The target is a UspA domain-containing protein from Actinomycetota.

Target sequence: MTRPVLVGWSGSEVSNRAVEVAAGFAERRGVALRVVLGWDFLDQPGYEFDPQITPEKVQKTLERAVVAVRERHPSVLITCEALMGWAPAVVTEAAEFADLLVLGRSDKTKGHFGDWSPDVLVRRVRVPVVYVP

Starting nanobody, numbered sequentially along the chain: QVQLQESGGGLVQAGGSLRLSCAASGNTSSIKGMGWYRQAPGKEREFVAAIVTDGTTYYADSVKGRFTISRDNAKNTVYLQMNSLKPEDTAVYYCASKNFPYWGQGTQVTVSS

Structure prediction before any mutation:
Amino acid sequence: MTRPVLVGWSGSEVSNRAVEVAAGFAERRGVALRVVLGWDFLDQPGYEFDPQITPEKVQKTLERAVVAVRERHPSVLITCEALMGWAPAVVTEAAEFADLLVLGRSDKTKGHFGDWSPDVLVRRVRVPVVYVP
Amino acid sequence: QVQLQESGGGLVQAGGSLRLSCAASGNTSSIKGMGWYRQAPGKEREFVAAIVTDGTTYYADSVKGRFTISRDNAKNTVYLQMNSLKPEDTAVYYCASKNFPYWGQGTQVTVSS
């Protein structure tokens, strides 16, 4: 059983670059790529706020975001899952089952809650972390 | 900038009630939603409840039916009415907003058995 490369996606430009970088790592390592989006009704993907957001809409948004990555990396098995929860907690829990974690370094839309900043996440996970500028 | 001021925490016996308040000040016209997160000792911060500008409310499954979030638009204040409190509800409660979410030190809620 091989452990995937894990990447966090938030809908930001830097998180899009992080997914692309993570797909490259997964390809070179011959493992799957797992893309996770931690979200809740106040912390939605992207920059726009949808007062009628649903879990189905969020999952579809994530699926659309990886379409082009699948086309550029056809040999990589890519799974994506939107998980309701505080984003740092979602990523920390998922990382327990990963070989490598990739995150966008400058995802400032997610830094407003303090303890989930990229620097705080490095202290919480027990696998290597790559930050993408 | 938006500033959020939390109040209303304290010590309460199991089965009791408490009402938390969060007053928003500053450049509040861009706020599209407000709500609450909590963090218990040794646990991850978790979403509790939110109210958005059209009045729609959201709750975590663990608090549905016991907690009610509401808003006073005239005061830019959001309330969390917490009923039927359990020891598992013990946590620091943080107020947050969507556009510029930041939480400070929070307000402690302690539910004794």

Every structure here is a prediction, and each verdict on binding comes from a computed assessment of the interface, not from a measurement.

## Design 1: Y58M

In the nanobody's CDR2, Tyr58 rests against target Phe41 and hydrogen-bonds to the backbone of target Pro51. Replacing it with methionine is predicted to diminish binding, so the starting design remains the parent. The variant has no reliable pose to inspect, but a flexible chain may be a poor stand-in for a flat ring beside Phe41.

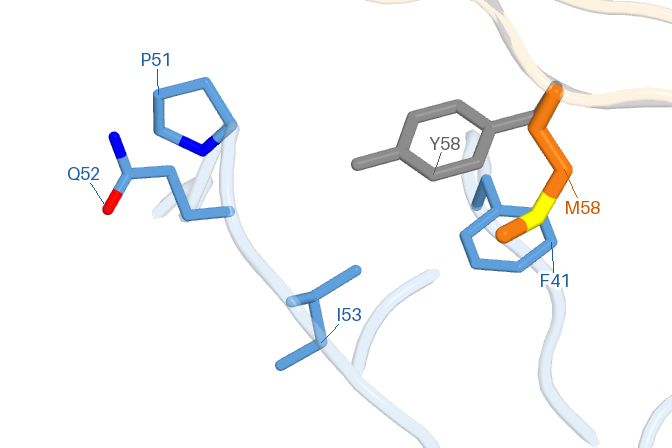
Y58M laid onto the parent's pose, with the old side chain in gray, the new one in orange, and target Phe41, Pro51, Gln52 and Ile53 in blue. These views use one predicted model apiece and draw its polar contacts as dashes; only those that persist from model to model count as bonds in the text.

## Design 2: Y58F + K98Y

Here Tyr58, the partner of target Phe41 and Pro51, loses its hydroxyl. In CDR3, tyrosine replaces Lys98, which lies against target Leu42 and Phe49. The pair ranks far worse than the parent and is dropped. The nanobody cannot be placed with confidence, and this design alone cannot tell us which substitution is responsible.

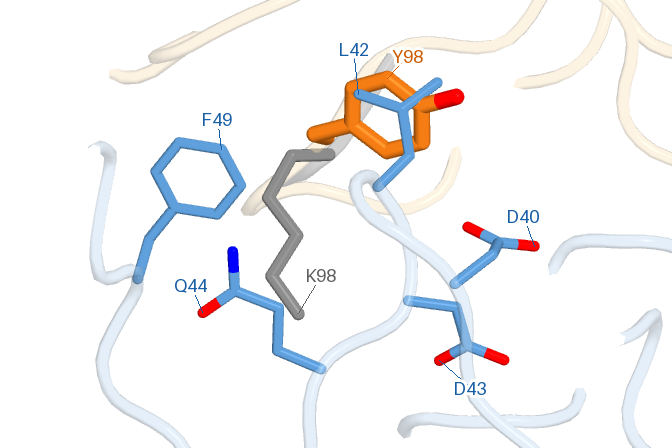
K98Y laid onto the parent's pose, near target Asp40, Leu42, Asp43, Gln44 and Phe49.

## Design 3: Y58F

On its own, Y58F keeps the ring that meets target Phe41 and removes the group that bonds to Pro51. This design is predicted to bind more tightly and becomes the parent.

Phe58 nestles among target Phe41, Pro51 and Ile53, while binder Lys98 gains hydrogen bonds to the backbone of target Gln44 and Gly46. The nonpolar patch seems to value a snug ring above the lost hydrogen bond. This also points to K98Y as the liability in design 2.

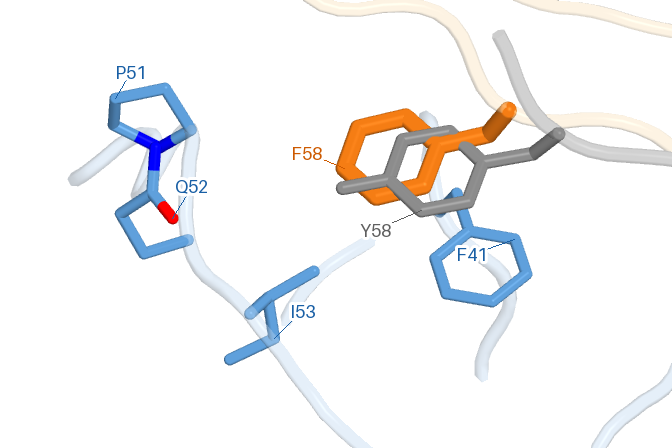
Y58F beside target Phe41, Pro51, Gln52 and Ile53.

## Design 4: S97A

Ser97 in CDR3 only grazes target Leu42 and Phe113. Changing it to alanine is predicted to be harmful, and the parent stays. Ala97 makes no lasting contact with the target, binder Lys32 loses target Phe49, and Lys98 loses its bond to Gly46. The serine hydroxyl may help hold the loop in a shape that positions other side chains.

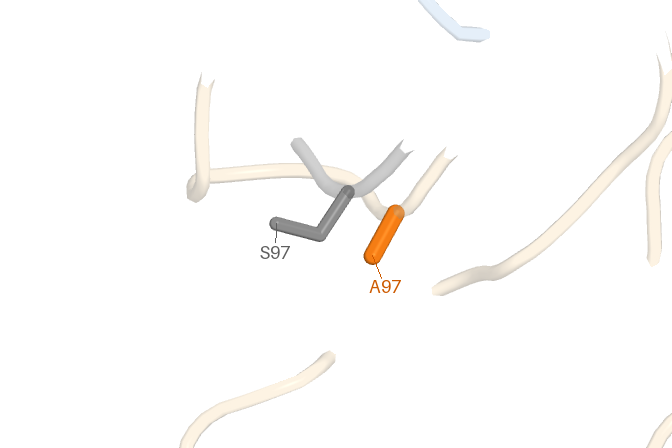
S97A, with no target residue close enough to be drawn.

## Design 5: F58G + A96S

Glycine removes the Phe58 ring from target Phe41, Pro51 and Ile53, and serine replaces CDR3's Ala96, which brushes Leu42. The design ranks worse and is set aside.

Gly58 hardly reaches Phe41, and Ser96 still just brushes Leu42. The nanobody shifts: its Ala50 picks up Phe41, but Lys32 leaves Phe49 and Lys98 loses its bonds to Gln44 and Gly46. The missing ring is a plausible cause, though the serine may contribute.

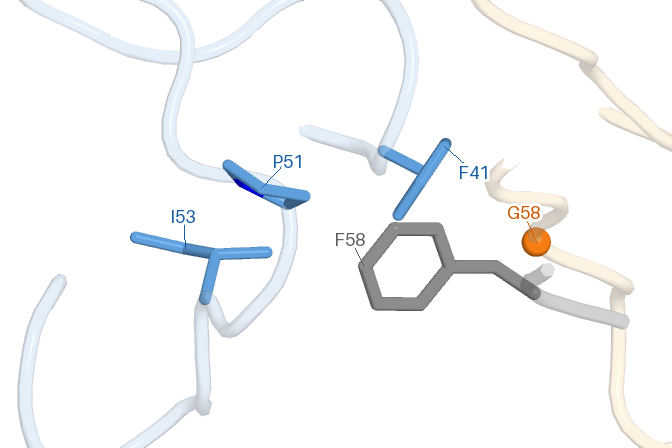
F58G with target Phe41, Pro51 and Ile53.

## Design 6: G35A + F58V + A96R

Gly35 in CDR1 and Ala96 both sit at the fringe of target Leu42, while Phe58 covers Phe41, Pro51 and Ile53. Together, these substitutions are predicted to diminish binding sharply, and none is kept. No dependable pose emerges. Larger residues could crowd Leu42 and valine could underfill the ring's site, but the effects cannot be separated.

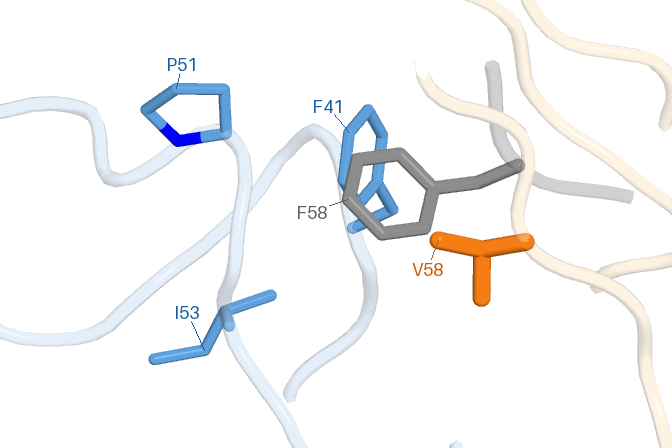
F58V near target Phe41, Pro51 and Ile53.

## Design 7: G33P + F58M + K98Q

In the parent, CDR1's Gly33 skims target Leu42 and Phe49, and Phe58 fills its nonpolar patch. Lys98 leans on Leu42 and Phe49 while bonding to the backbone of Gln44 and Gly46. The variant is predicted to bind more weakly, so the parent holds.

In a shifted pose, Pro33 and Gln98 both meet Phe49, but binder Lys32 no longer does. Met58 retains only Phe41, and Gln98 gives up Leu42 and the backbone bonds. Thinner contact at both 58 and 98 probably outweighs anything the proline adds.

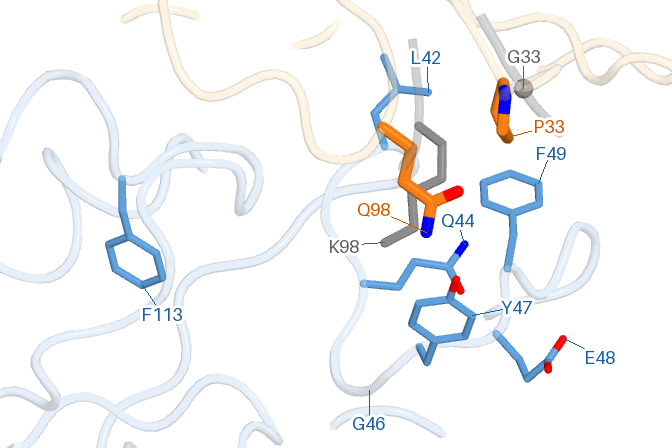
K98Q and G33P among target Leu42, Gln44, Gly46, Tyr47, Glu48, Phe49 and Phe113.

## Design 8: D54S + N99H

Asp54 in CDR2 has a glancing contact with target Pro51, and Asn99 in CDR3 hydrogen-bonds to the backbone of target Tyr47. With serine and histidine in their places, the design ranks much worse and is discarded. Its pose is uncertain. Histidine may be unable to reproduce the asparagine's bond, although D54S could matter too.

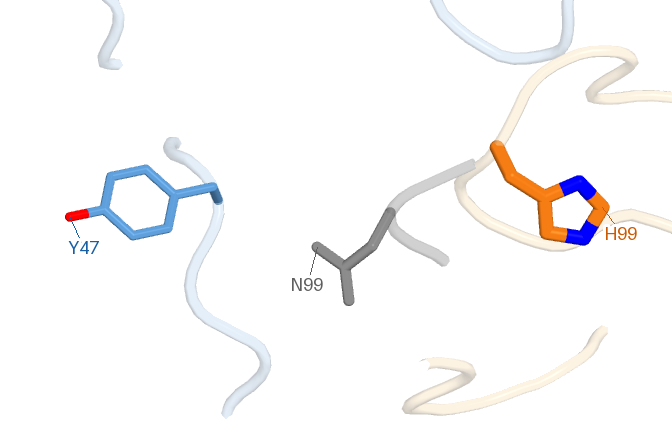
N99H laid onto the parent's pose beside target Tyr47.

## Design 9: G33P + A96G

Both original residues touch the target lightly, Gly33 at Leu42 and Phe49 and Ala96 at Leu42. The combination is predicted to be very harmful, leaving the parent unchanged. There is no trustworthy pose to explain it. Proline restricts a backbone and glycine loosens one, so altered loop shapes are a possibility.

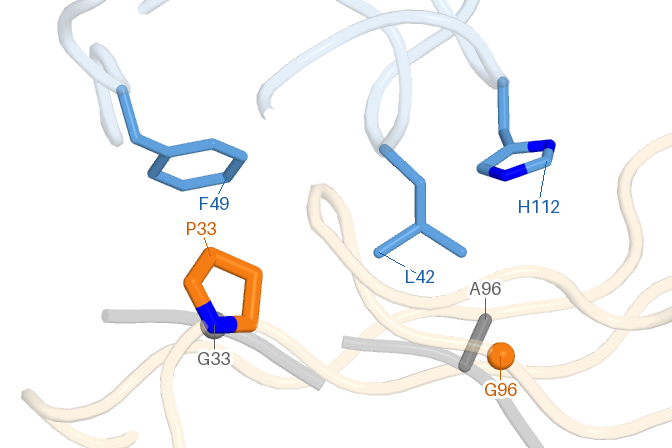
A96G and G33P near target Leu42, Phe49 and His112.

## Design 10: T53W + F100P

Neither Thr53 in CDR2 nor Phe100 in CDR3 keeps a steady hold on the target. Substituting both is predicted to boost binding, and this design takes over as the parent. Trp53 and Pro100 make no persistent target contacts either, so the contacts do not explain the gain. Proline might steady CDR3, but it is not tested alone.

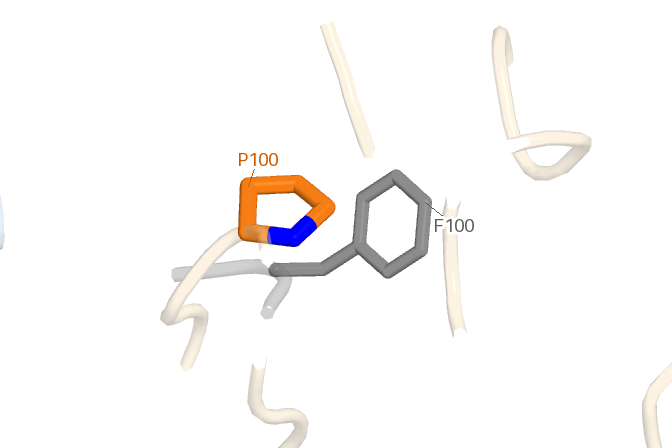
F100P, with no target residue within drawing range.

## Design 11: G35V + F58I

Branched side chains replace Gly35, at the edge of target Leu42, and Phe58, which sits against Phe41, Pro51 and Ile53. Predicted binding is far weaker, and neither substitution carries forward. With no credible pose, the reason is a guess: valine may not fit near Leu42, and isoleucine is nonpolar but lacks the ring's broad face.

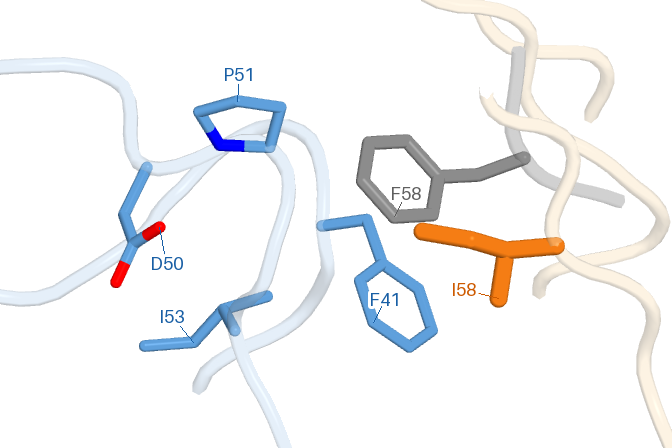
F58I with target Phe41, Asp50, Pro51 and Ile53.

## Design 12: G33L + A50F + P101T

Gly33 lightly contacts target Leu42, CDR2's Ala50 sits directly against it, and CDR3's Pro101 rests on target Phe113. This design ranks far below the parent, which stays in place. The predictions do not settle on a pose. Two bulky additions around Leu42 may overfill the space, though the loss of Pro101 could also play a part.

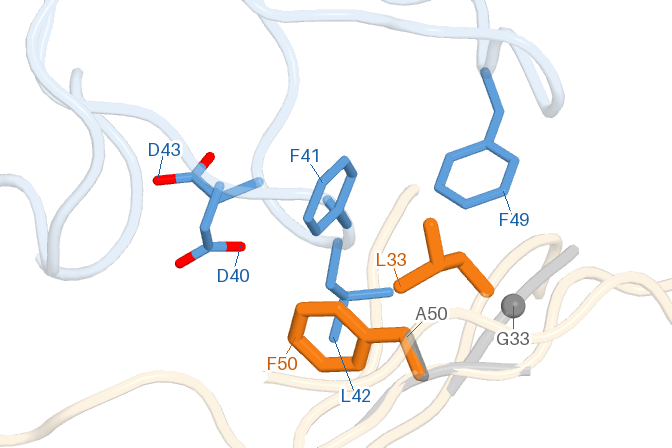
G33L and A50F laid onto the parent's pose, near target Asp40, Phe41, Leu42, Asp43 and Phe49.

## Design 13: K98H + N99D

In the current parent, Lys98 lies along target Leu42 and Phe49, forms a salt bridge with Asp43 and bonds to the Gln44 backbone. Asn99 bonds to the Tyr47 backbone. Exchanging the two is predicted to diminish binding greatly, and the parent is retained.

His98 keeps Phe49 and bonds to the Leu42 backbone, and binder Val52 gains target Pro51. However, the salt bridge and Gln44 bond vanish, and Asp99 only grazes Tyr47. Trading a positive charge for a negative one probably sits badly with this acidic target loop.

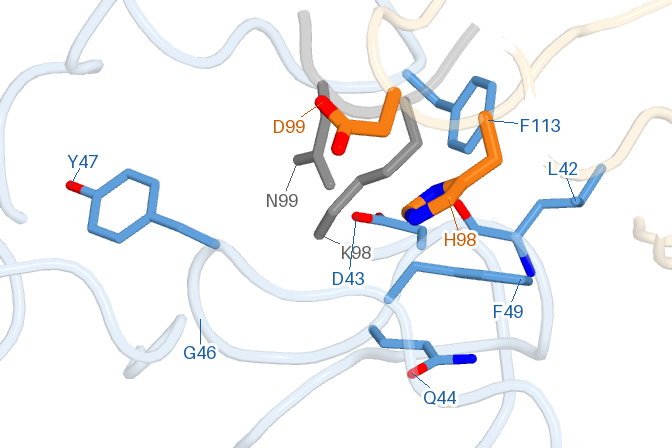
K98H and N99D among target Leu42, Asp43, Gln44, Gly46, Tyr47, Phe49 and Phe113.

## Design 14: F58L + P101T

Leucine takes the place of Phe58 against target Phe41, Pro51 and Ile53, and threonine replaces Pro101 against Phe113. The result ranks much worse and is not kept. No pose is reliable enough to read. Leucine may cover less of the patch than a ring does, but P101T also appears in design 12 and remains a suspect.

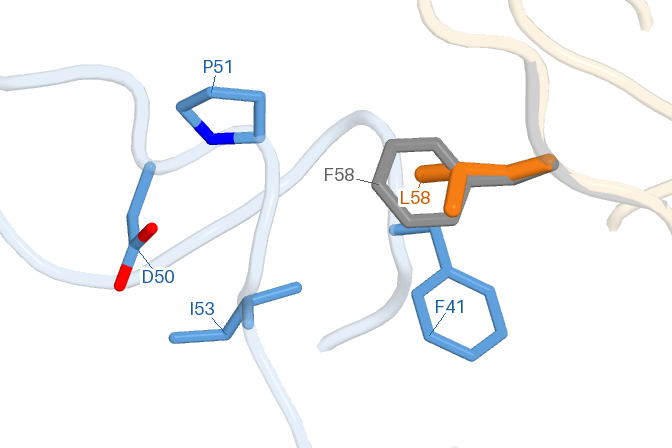
F58L laid onto the parent's pose, beside target Phe41, Asp50, Pro51 and Ile53.

## Design 15: V52W + F58L

Both substitutions fall in CDR2, where Val52 contacts target Phe49 and Phe58 contacts Phe41, Pro51 and Ile53. The design is predicted to bind far more weakly, so the parent stands. The binding mode is unresolved. Tryptophan may be too large here, and the shared F58L makes the loss of the ring a possible link with design 14.

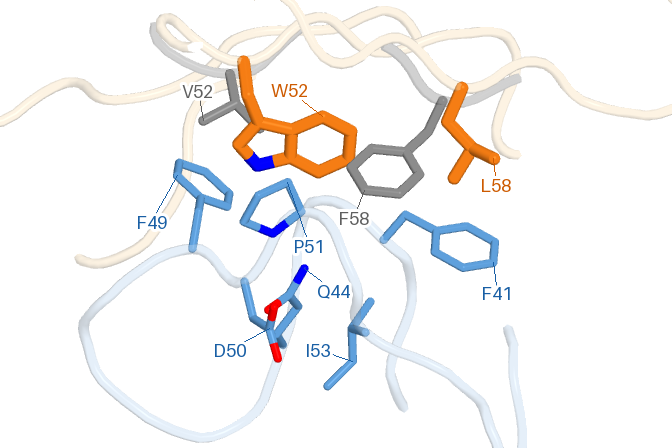
F58L and V52W with target Phe41, Gln44, Phe49, Asp50, Pro51 and Ile53.

## Design 16: S30G + W53T + P101E

Ser30 in CDR1 and Trp53 have no consistent target contacts, while Pro101 rests on target Phe113. W53T restores the starting residue. The set is predicted to be helpful and becomes the new parent.

Gly30 and Thr53 also lack steady contacts, Glu101 lies against target Gly111, and binder Lys98 loses its bond to Gln44. These changes do not clearly explain the improvement. Glutamate might suit the neighborhood of target Lys110, but no salt bridge appears, and no single substitution can take the credit.

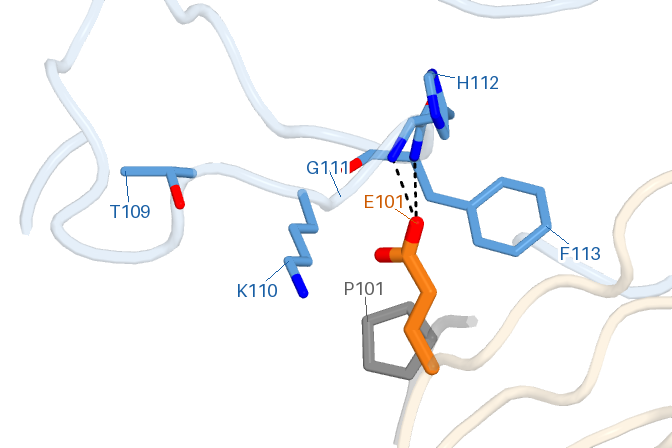
P101E beside target Thr109, Lys110, Gly111, His112 and Phe113.

## Design 17: K32W + V52I + E101Y

Lys32 and Val52 both contact target Phe49, and Glu101 contacts Gly111. With all three enlarged, the design ranks far worse, and the parent is kept.

Trp32 and Ile52 still meet Phe49, while Tyr101 hydrogen-bonds to target Asp43 and spreads across Gly111, His112 and Phe113. The contacts do not account for the drop, and show that touching more of the target need not improve a prediction.

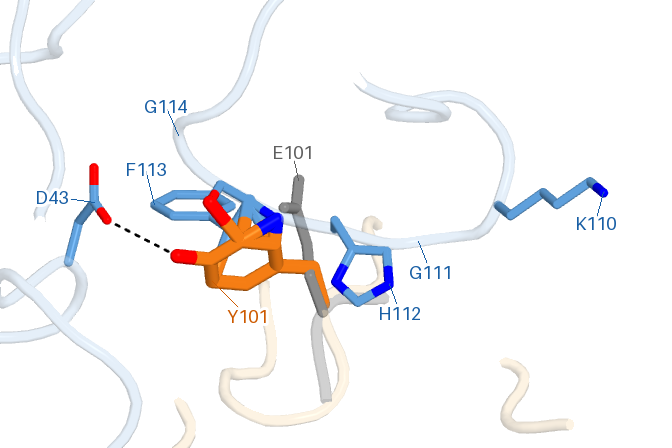
E101Y near target Asp43, Lys110, Gly111, His112, Phe113 and Gly114.

## The best design and what the target favors

Design 16 is the best overall, differing from the start by S30G + Y58F + F100P + P101E. It ranks far better than the starting nanobody, and its predicted interface is moderately confident.

Final sequence: QVQLQESGGGLVQAGGSLRLSCAASGNTSGIKGMGWYRQAPGKEREFVAAIVTDGTTFYADSVKGRFTISRDNAKNTVYLQMNSLKPEDTAVYYCASKNPEYWGQGTQVTVSS

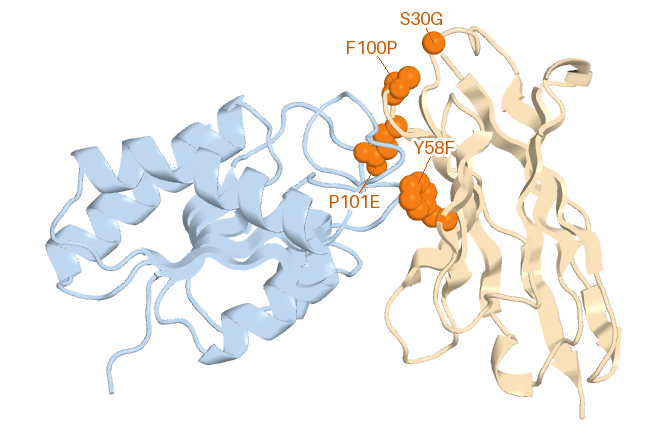
The final complex, with the target in pale blue, the binder in pale orange, and side chains that differ from the start as orange spheres.

The predictions favor a binder that grips the target loop from Asp40 to Ile53. The clearest preference is phenylalanine at binder position 58, against target Phe41, Pro51 and Ile53. It outranks tyrosine, and every design with a nonaromatic residue there loses ground, though most carry other substitutions too.

In CDR3, the predictions favor Lys98, whose long chain meets target Leu42 and Phe49 while its charge pairs with Asp43. Asn99 bonds to the target's Tyr47 backbone, and Ser97 is preferred to alanine, perhaps for loop support. Gly30, Pro100 and Glu101 belong to the best design, but their individual value is unknown.

The framework supplies much of the remaining contact, although it is never varied. Binder Tyr37 and Phe47 cover target Asp40, Phe41 and Leu42, and Trp103 meets target His112 and Phe113. Binder Arg45 rests against target Trp86, and binder Glu44 forms a salt bridge with target Arg124.

Around target Leu42, the favored designs keep small residues at binder positions 33, 35, 50 and 96, with Lys32 and Val52 facing target Phe49. The combined substitutions suggest avoiding extra bulk at these sites, along with any change that gives up the ring at 58 or the lysine and asparagine at 98 and 99.